The target is muconolactone delta-isomerase from Streptomyces.

Target sequence: MLSDPDESVSGMETAPTPDSGGEEHAVIAHFRLAGEGLGDADQRKLVYEAQRAMAAVTEEANVGEVDGNEFGGGKAVVYAYGPDADALFKVIEPILRGLPFRPAHVVLRRGDDASRVDL

Starting minibinder sequence: QSSSELIKNAKEIMKRALKEKKKAILTIIDKDDKEYTFTTKSMDRFEERFPSIEKLKDQLVFYEIEFLQ

A model of the two together, with the target as the first chain:
């Protein structure tokens, strides 16, 4: 049965409808690989496997999606997106911390705000 | 041709692939034979990230775009 929309009208409604399409949050994970290139095949495999695991848990929790990576200059970067970077990071953090590449950090981007978490 | 034309062409091909909703890998090789790869399935995310890639324009000697399913 559909829940009753008990309309208690607030006279202080200043927030418009959510603009999820315009201010997408992101969790951007940065890893230092050995060497100066794209990483060797084993390093790239570990990153790809982590991305697949992250995508699975992100989809299961309905907190966003994993989309995009970069390799080069001895670095790997993985991108995840959703409406709430904190909720997204909480879900994927164990997988990111499980990767062996260091130094590593994560940028949580929330519209105009960004914060950094070292792994 | 020139590095600027190469990066402009790579951008246009990536945008076309993303408009068709295809996932693509962009590979860029600079004058020192260092490789960089970038992938996304979203036009908005591509446009957000491409300015950082575009800074390689004076070093770029080759690109390749591989379409994924």
């Amino acid at each position: 049965m559909l829940s009753d929309p008990d309309e208690s009208v607030s006279g202080m409604e200043t927030a418009p409808t959510p603009d999820s399409g315009g201010e997408e949050h992101a969790v951007i994970a940065h890893f230092r690989l050995a060497g100066e290139g794209l990483g060797d095949a084993d390093q790239r495999k570990l990153v790809y496997e982590a991305q697949r695991a992250m995508a699975a848990v992100t989809e299961e929790a309905n907190v966003g999606e994993v989309d995009g990576n970069e390799f080069g200059g001895g670095k790997a970067v993985v991108y995840a997106y959703g409406p709430d970077a904190d909720a997204l990071f909480k879900v994927i953090e164990p997988i990111l911390r499980g990767l062996p590449f260091r130094p590593a950090h994560v940028v949580l981007r929330r519209g105009d705000d960004a914060s950094r978490v070292d792994l | 041709q020139s590095s600027s034309e190469l990066i402009k062409n790579a951008k246009e091909i990536m945008k076309r692939a993303l408009k068709e909703k295809k996932k693509a890998i962009l590979t860029i090789i600079d004058k020192d034979d260092k490789e960089y790869t970038f992938t996304t399935k979203s036009m908005d995310r591509f446009e957000e990230r491409f300015p950082s890639i575009e800074k390689l324009k004076d070093q770029l000697v080759f690109y390749e775009i591989e379409f994924l399913q």

All structures and binding effects described here are computational predictions, not measurements.

## Candidate 1: Arg49Ile

In the starting design, the first parent, Arg49 of the binder's second helix forms a salt bridge with target Glu70 and packs against target Tyr79. With Arg49Ile, the binder is predicted to grip the target about as well as before.

Isoleucine lies against both residues, and the pose shifts: binder Glu48 now packs on target Ile28 and Tyr79, and binder Ser52 hydrogen-bonds to Glu70. These gains may offset the lost salt bridge. The parent stays.

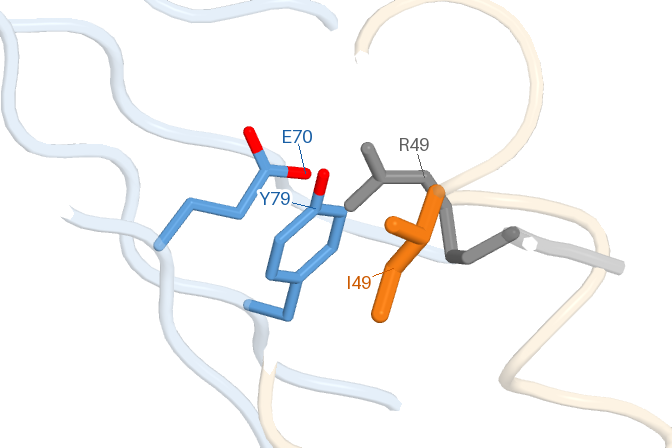
Arg49Ile beside target Glu70 and Tyr79, with the old side chain in gray, the new one in orange and target residues in blue. In every panel, a dashed line is a polar contact in that particular model; a bond that most other predictions lack is treated as absent in the text.

## Candidate 2: Thr37Leu

Thr37, on the binder's second strand, touches target Leu38 and makes a backbone-to-backbone hydrogen bond with target Phe71. The predictions class Thr37Leu as affinity-reducing.

No reliable pose emerges, and the mutation is dropped. Leucine might seem a natural partner for these nonpolar neighbors, and the contacts do not explain the loss.

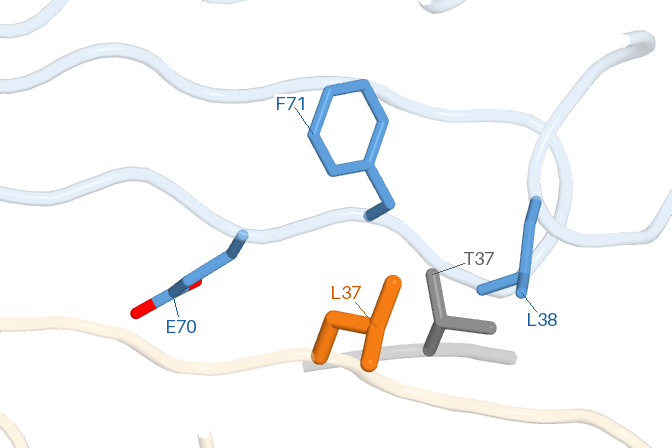
Thr37Leu with target Leu38, Glu70 and Phe71.

## Candidate 3: Arg45Glu

Arg45, in the binder's second helix, forms salt bridges with target Glu24, Glu65 and Asp67, and packs against the latter two and Tyr81. For Arg45Glu, predicted binding is sharply down.

The candidate has no well-defined placement and is discarded. Reversing the charge sets a carboxylate against an acidic cluster, probably turning attraction into repulsion.

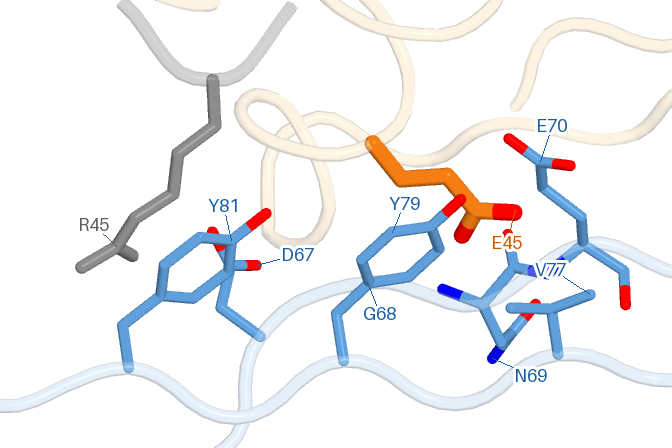
Arg45Glu laid onto the parent's pose, near target Asp67, Glu70, Tyr79 and Tyr81.

## Candidate 4: Glu35Leu, Thr37Pro, Thr40Asp

These mutations all fall on the binder's second strand. Glu35 and Thr37 rest on target Leu38, Thr37 pairs with the backbone of target Phe71, and Thr40 hydrogen-bonds to target Asp67. Their computed effect on binding is strongly unfavorable.

The pose is unresolved, and the parent stays. Proline lacks the amide hydrogen used in strand pairing, and Asp40 would bring negative charge toward Asp67. Either could matter, but neither is tested alone.

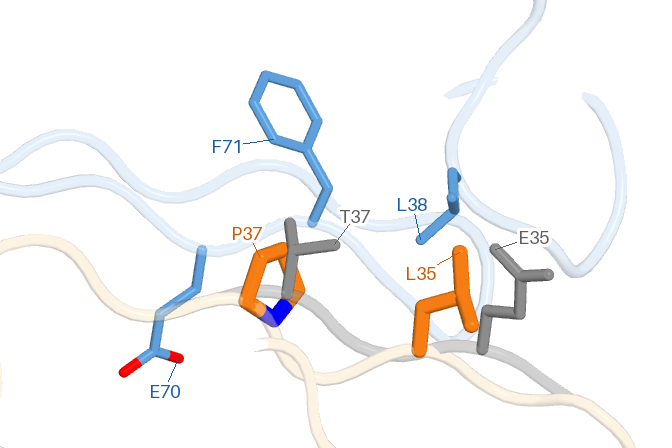
Glu35Leu and Thr37Pro laid onto the parent's pose, with target Leu38, Glu70 and Phe71.

## Candidate 5: Tyr36Phe, Thr37Glu, Thr39Ile

Binder Tyr36 lies against target Gly72, while Thr37 and Thr39 pair with the backbones of target Phe71 and Asn69; Thr37 also touches target Leu38. With these mutations, the binder is expected to grip the target less well.

No dependable pose is found, and the set is dropped. All the new residues can still make backbone hydrogen bonds, so the cause remains unclear.

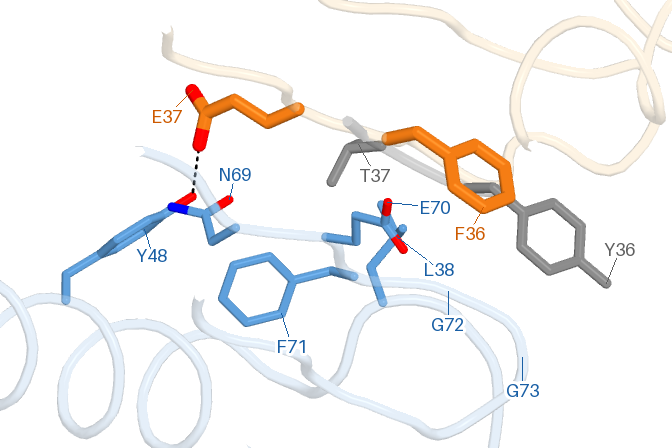
Thr37Glu and Tyr36Phe near target Leu38, Asn69, Phe71 and Gly72.

## Candidate 6: Glu35Val

Binder Glu35 packs against target Leu38 without forming a salt bridge. Glu35Val is classed as affinity-neutral in the predictions.

Valine keeps the same contact, which suggests that it depends on the side chain's carbon atoms and has little need of the charge. The parent is unchanged.

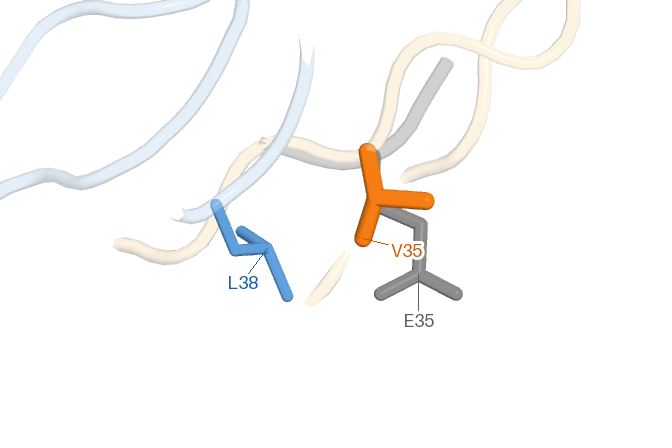
Glu35Val beside target Leu38, with the parent laid onto the new pose.

## Candidate 7: Thr39Glu

Binder Thr39 holds target Asn69 through a hydrogen bond between their backbones. For Thr39Glu, computed binding is up.

Glutamate preserves that bond, packs against Asn69, and adds hydrogen bonds to Asn69 and target Tyr48. The longer side chain apparently reaches polar partners that threonine cannot, and a carboxylate is a good acceptor for amide and phenol groups. This candidate becomes the parent.

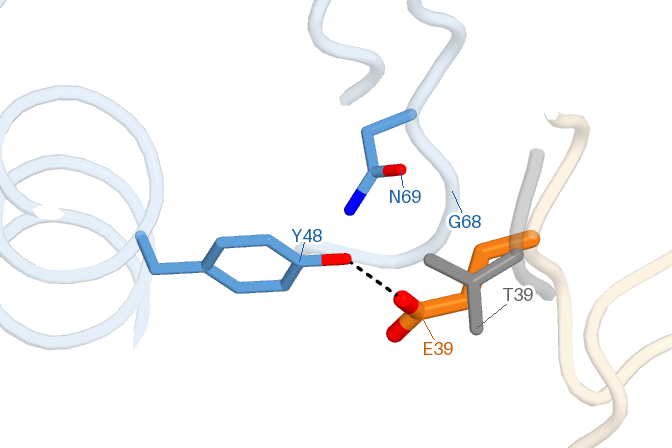
Thr39Glu with target Tyr48, Gly68 and Asn69.

## Candidate 8: Tyr36Arg, Glu39Arg, Arg45Leu

Binder Tyr36 covers target Gly72, Glu39 bonds to target Tyr48 and Asn69, and Arg45 engages the target's acidic cluster and Tyr81. The predicted effect of replacing them together is strongly unfavorable.

The binder has no settled position, and the parent stays. Leucine cannot make the salt bridges of Arg45, and arginine lacks the carboxylate of Glu39, though the loss cannot be divided among the mutations.

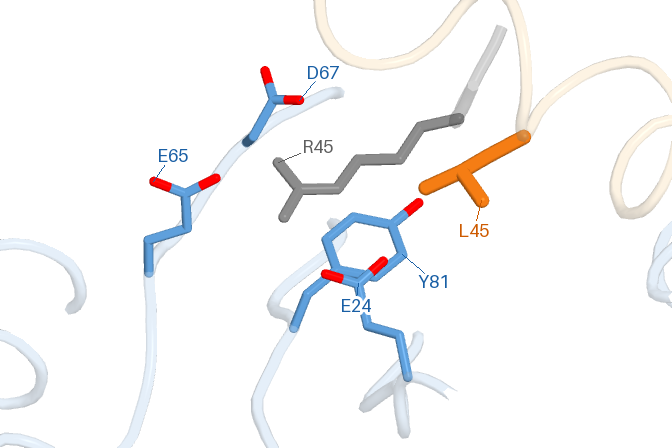
Arg45Leu laid onto the parent's pose, facing target Glu24, Glu65, Asp67 and Tyr81.

## Candidate 9: Glu39Arg, Glu47Met, Glu48Ile

Binder Glu39 bonds to target Tyr48 and Asn69. In the binder's second helix, Glu47 has no lasting target contact, and Glu48 forms a salt bridge with target Arg109. With these mutations, the modelled grip is much weaker.

No trustworthy pose results, and the set is discarded. Losing the carboxylates at 39 and 48 together is a plausible cause, but neither change is isolated here.

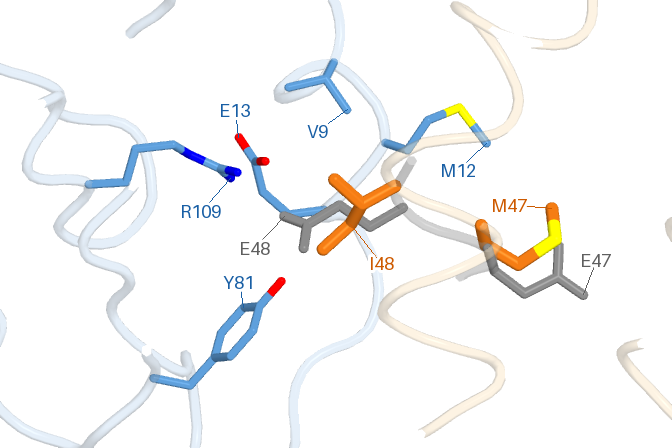
Glu48Ile and Glu47Met laid onto the parent's pose, near target Met12, Glu13, Tyr81 and Arg109.

## Candidate 10: Lys21Gly, Thr37Trp, Thr40Ser

Binder Lys21 sits in a loop with no steady target contact. Thr37 touches target Leu38 and pairs with target Phe71, and Thr40 hydrogen-bonds to target Asp67. The predictions class this combination as affinity-enhancing.

Trp37 keeps the backbone bond and spreads across target Leu38, Arg44 and Phe71. Ser40 only grazes target Asp67 and Gly68, and Gly21 gains no contact. Packing on target Glu65 passes from binder Arg45 to Lys41. The broad indole ring is an appealing explanation, since it can cover more surface than threonine or leucine, but the credit belongs to the set. All three mutations enter the new parent.

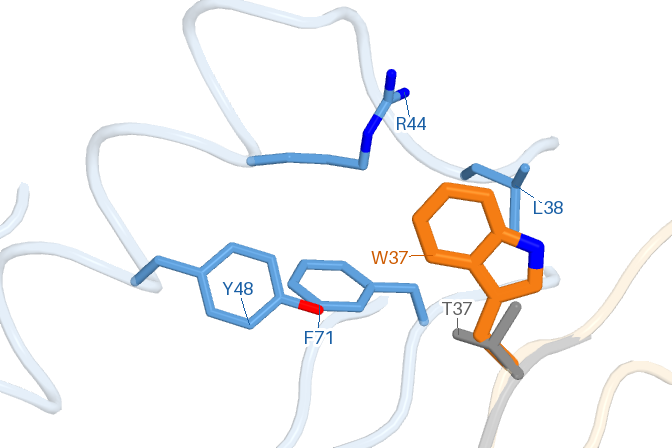
Thr37Trp with target Leu38, Arg44, Tyr48 and Phe71.

## Candidate 11: Glu35Lys

Binder Glu35 still rests on target Leu38. For Glu35Lys, predicted binding is essentially flat.

Lysine keeps that contact, again suggesting that charge matters little here. Binder Trp37 trades its packing on target Leu38 and Arg44 for hydrogen bonds to target Tyr48 and Asn69, and binder Glu39 packs against Tyr48. The exchange appears even, and the parent stays.

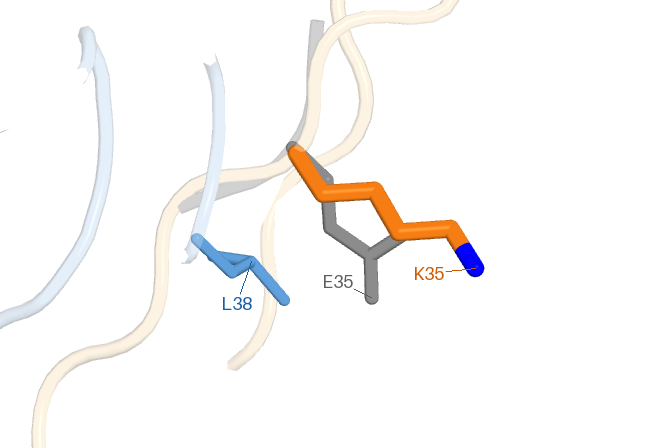
Glu35Lys beside target Leu38.

## Candidate 12: Glu35Asp

This mutation shortens binder Glu35, the neighbor of target Leu38, by one methylene group. Its computed effect on binding is strongly unfavorable.

Aspartate still touches Leu38, and packing on target Glu65 merely returns from binder Lys41 to Arg45, so the contacts do not account for so large a loss. Compared with glutamate, valine and lysine, aspartate offers less nonpolar surface and is less suited to strands, which may be the reason. The mutation is dropped.

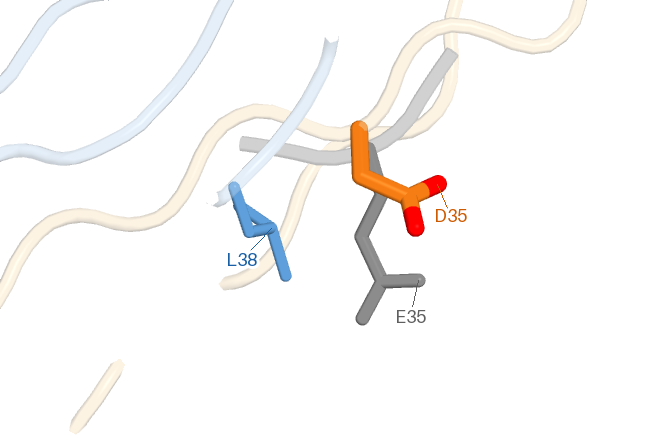
Glu35Asp beside target Leu38.

## Candidate 13: Glu35Val, Arg45Lys, Glu48Ser

Binder Glu35 touches target Leu38, Arg45 bridges to target Glu24, Glu65 and Asp67, and Glu48 pairs with target Arg109. With these mutations, the binder is predicted to grip far less well.

Its placement is uncertain, and the parent stays. Glu35Val was neutral in an earlier parent, so suspicion falls on the helix mutations. Lysine keeps the charge but lacks the broad guanidinium group that can span several carboxylates, and serine may be too short to reach Arg109.

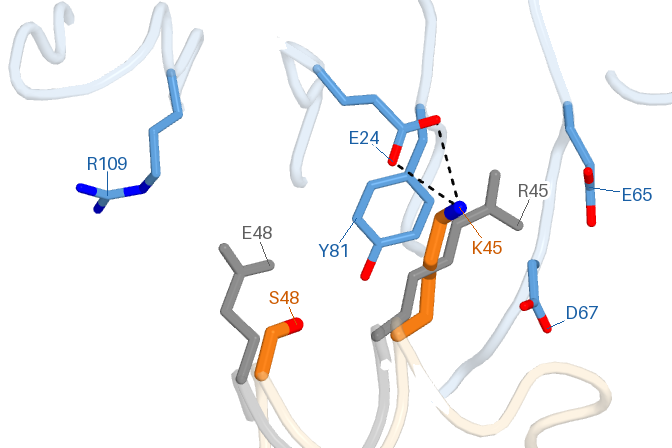
Arg45Lys and Glu48Ser with target Glu24, Glu65, Asp67, Tyr81 and Arg109.

## Candidate 14: Glu35Asp, Tyr36Gln, Phe38Leu

Along the binder's strand, Glu35, Tyr36 and Phe38 pack against target Leu38, Gly72 and Glu70, respectively. The predictions class this set as strongly affinity-reducing.

No clear pose is obtained, and the set is dropped. Glu35Asp carries a large predicted penalty alone, so this candidate says little about removing the aromatic rings.

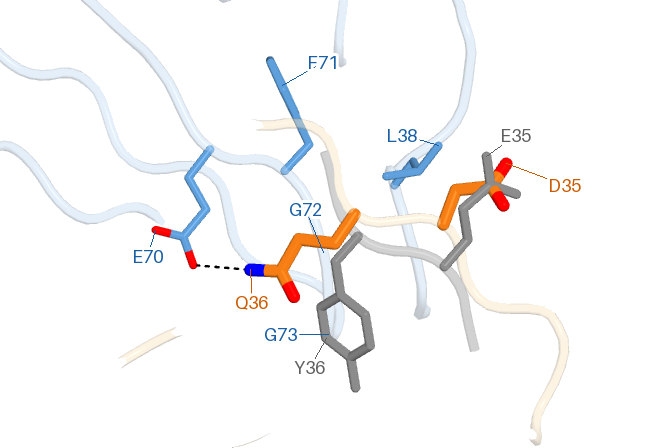
Tyr36Gln and Glu35Asp near target Leu38, Phe71 and Gly72.

## Candidate 15: Glu48Gln

Binder Glu48 forms a salt bridge with target Arg109. For Glu48Gln, expected binding is about level.

Glutamine has nearly the same length and hydrogen-bonds to the same arginine. A polar group with this reach seems sufficient even without a charge. The parent keeps Glu48.

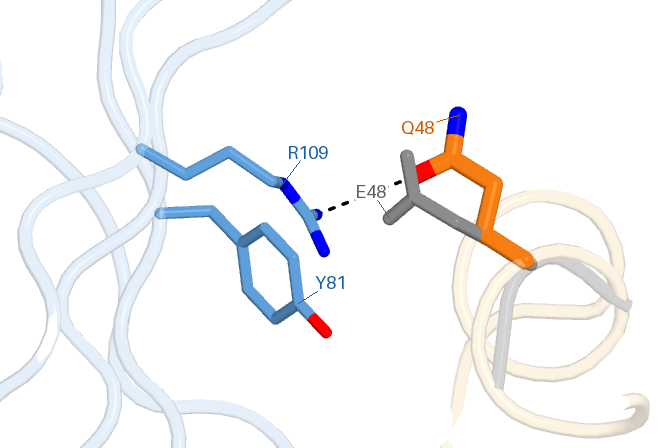
Glu48Gln with target Tyr81 and Arg109.

## Candidate 16: Phe38His, Glu39His, Ser42Arg

Binder Phe38 packs against target Glu70, Glu39 packs on and hydrogen-bonds to target Asn69, and Ser42, in a loop, brushes target Asp67. The modelled effect of these mutations is strongly unfavorable.

His38 still touches Glu70. His39 retains the packing and backbone pairing but loses the additional hydrogen bond to Asn69. Arg42 only skims target Glu24 and Asp67, while binder Lys41 gains a bond to the backbone of target Val66. The lost bond and the more polar ring at 38 may contribute, though the contacts change little for so large a decline. The parent stays.

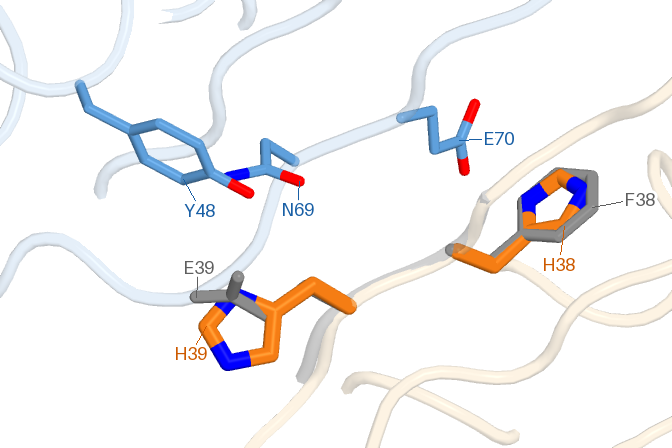
Glu39His and Phe38His with target Tyr48, Asn69 and Glu70.

## Candidate 17: Tyr36Glu, Glu39Phe, Arg49Phe

Binder Tyr36 lies on target Gly72, and Glu39 bonds to target Asn69. Arg49 bonds to the Asn69 backbone, forms a salt bridge with target Glu70, and packs on Glu70 and Tyr79. With these mutations, the predicted grip is much poorer.

The pose cannot be pinned down, and the set is discarded. Position 49 tolerated isoleucine earlier, so losing its charge is probably not the whole explanation. The missing ring at 36 or carboxylate at 39 may also matter.

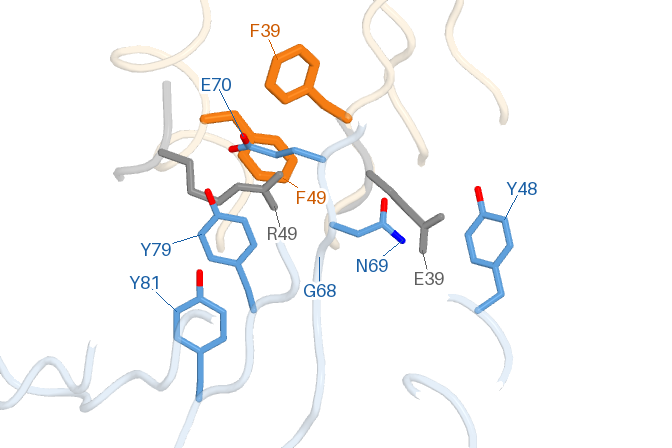
Arg49Phe and Glu39Phe near target Tyr48, Asn69, Glu70 and Tyr79.

## Candidate 18: Lys11Arg

Lys11, in the binder's first helix, makes no persistent contact with the target. The predictions class Lys11Arg as affinity-enhancing.

Arginine makes none either, so the contacts do not explain the gain. An indirect effect on the binder's own fold is conceivable. This candidate becomes the parent.

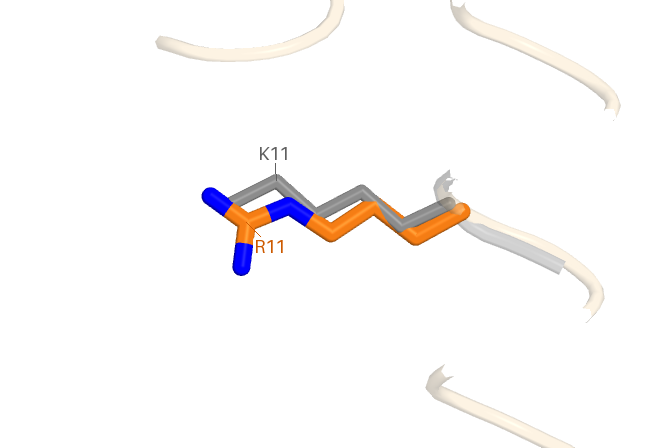
Lys11Arg, with no target residue close enough to be drawn.

## Candidate 19: Arg45Val

Binder Arg45 forms salt bridges with target Glu24, Glu65 and Asp67, and packs against Asp67 and Tyr81. For Arg45Val, computed binding is steeply down.

No credible pose remains, and the parent stays. Valine is short and uncharged, so this result, like that of Arg45Glu, suggests that the acidic cluster needs a long, positively charged partner.

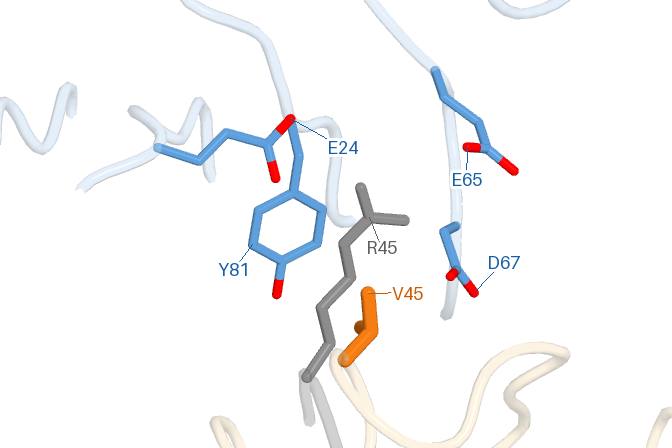
Arg45Val laid onto the parent's pose, facing target Glu24, Glu65, Asp67 and Tyr81.

## The resulting design

The best design is candidate 18, which carries Lys11Arg, Lys21Gly, Thr37Trp, Thr39Glu and Thr40Ser. It is predicted to bind far better than the starting design, with a confidently modelled interface.

Final sequence: QSSSELIKNAREIMKRALKEGKKAILTIIDKDDKEYWFESKSMDRFEERFPSIEKLKDQLVFYEIEFLQ

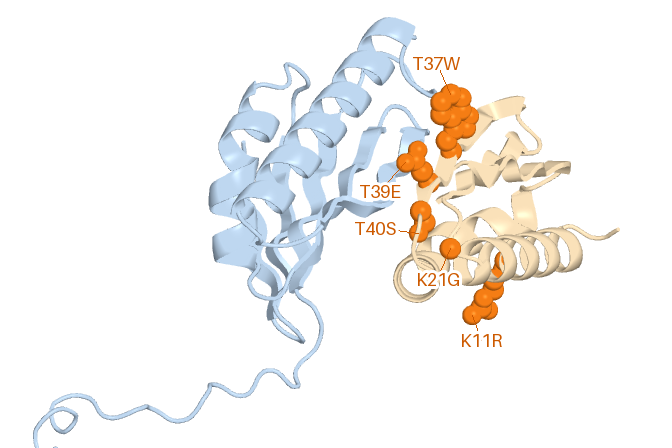
The final complex, with the target in pale blue, the binder in pale orange and side chains that differ from the start as orange spheres.

## What the target wants

The predictions favor a binder strand that pairs with the backbones of target Asn69 and Phe71, through binder positions 39 and 37. Glutamate at 39 adds hydrogen bonding to Asn69. Tryptophan at 37 covers target Leu38, Arg44 and Phe71, although its benefit is seen only in combination. Binder Tyr36 and Phe38 pack on target Gly72 and Glu70 and are prudent to keep, though neither is changed alone. Position 35, against target Leu38, accepts glutamate, valine or lysine, and binder Lys34 pairs with target Glu36.

The predictions also favor positive charge facing target Glu24, Glu65 and Asp67, supplied by binder Arg45 with support from Lys41. Every candidate that replaces Arg45 has much weaker predicted binding. Binder position 48 can meet target Arg109 with glutamate or glutamine. Arg49 ends up against target Tyr79 and Tyr81 and bonded to the Asp67 backbone, although isoleucine serves about equally in the starting design.

The clearest things to avoid, by these predictions, are an acidic or small nonpolar residue at 45, aspartate at 35 and leucine at 37. On chemical grounds, proline in the pairing strand is also best avoided.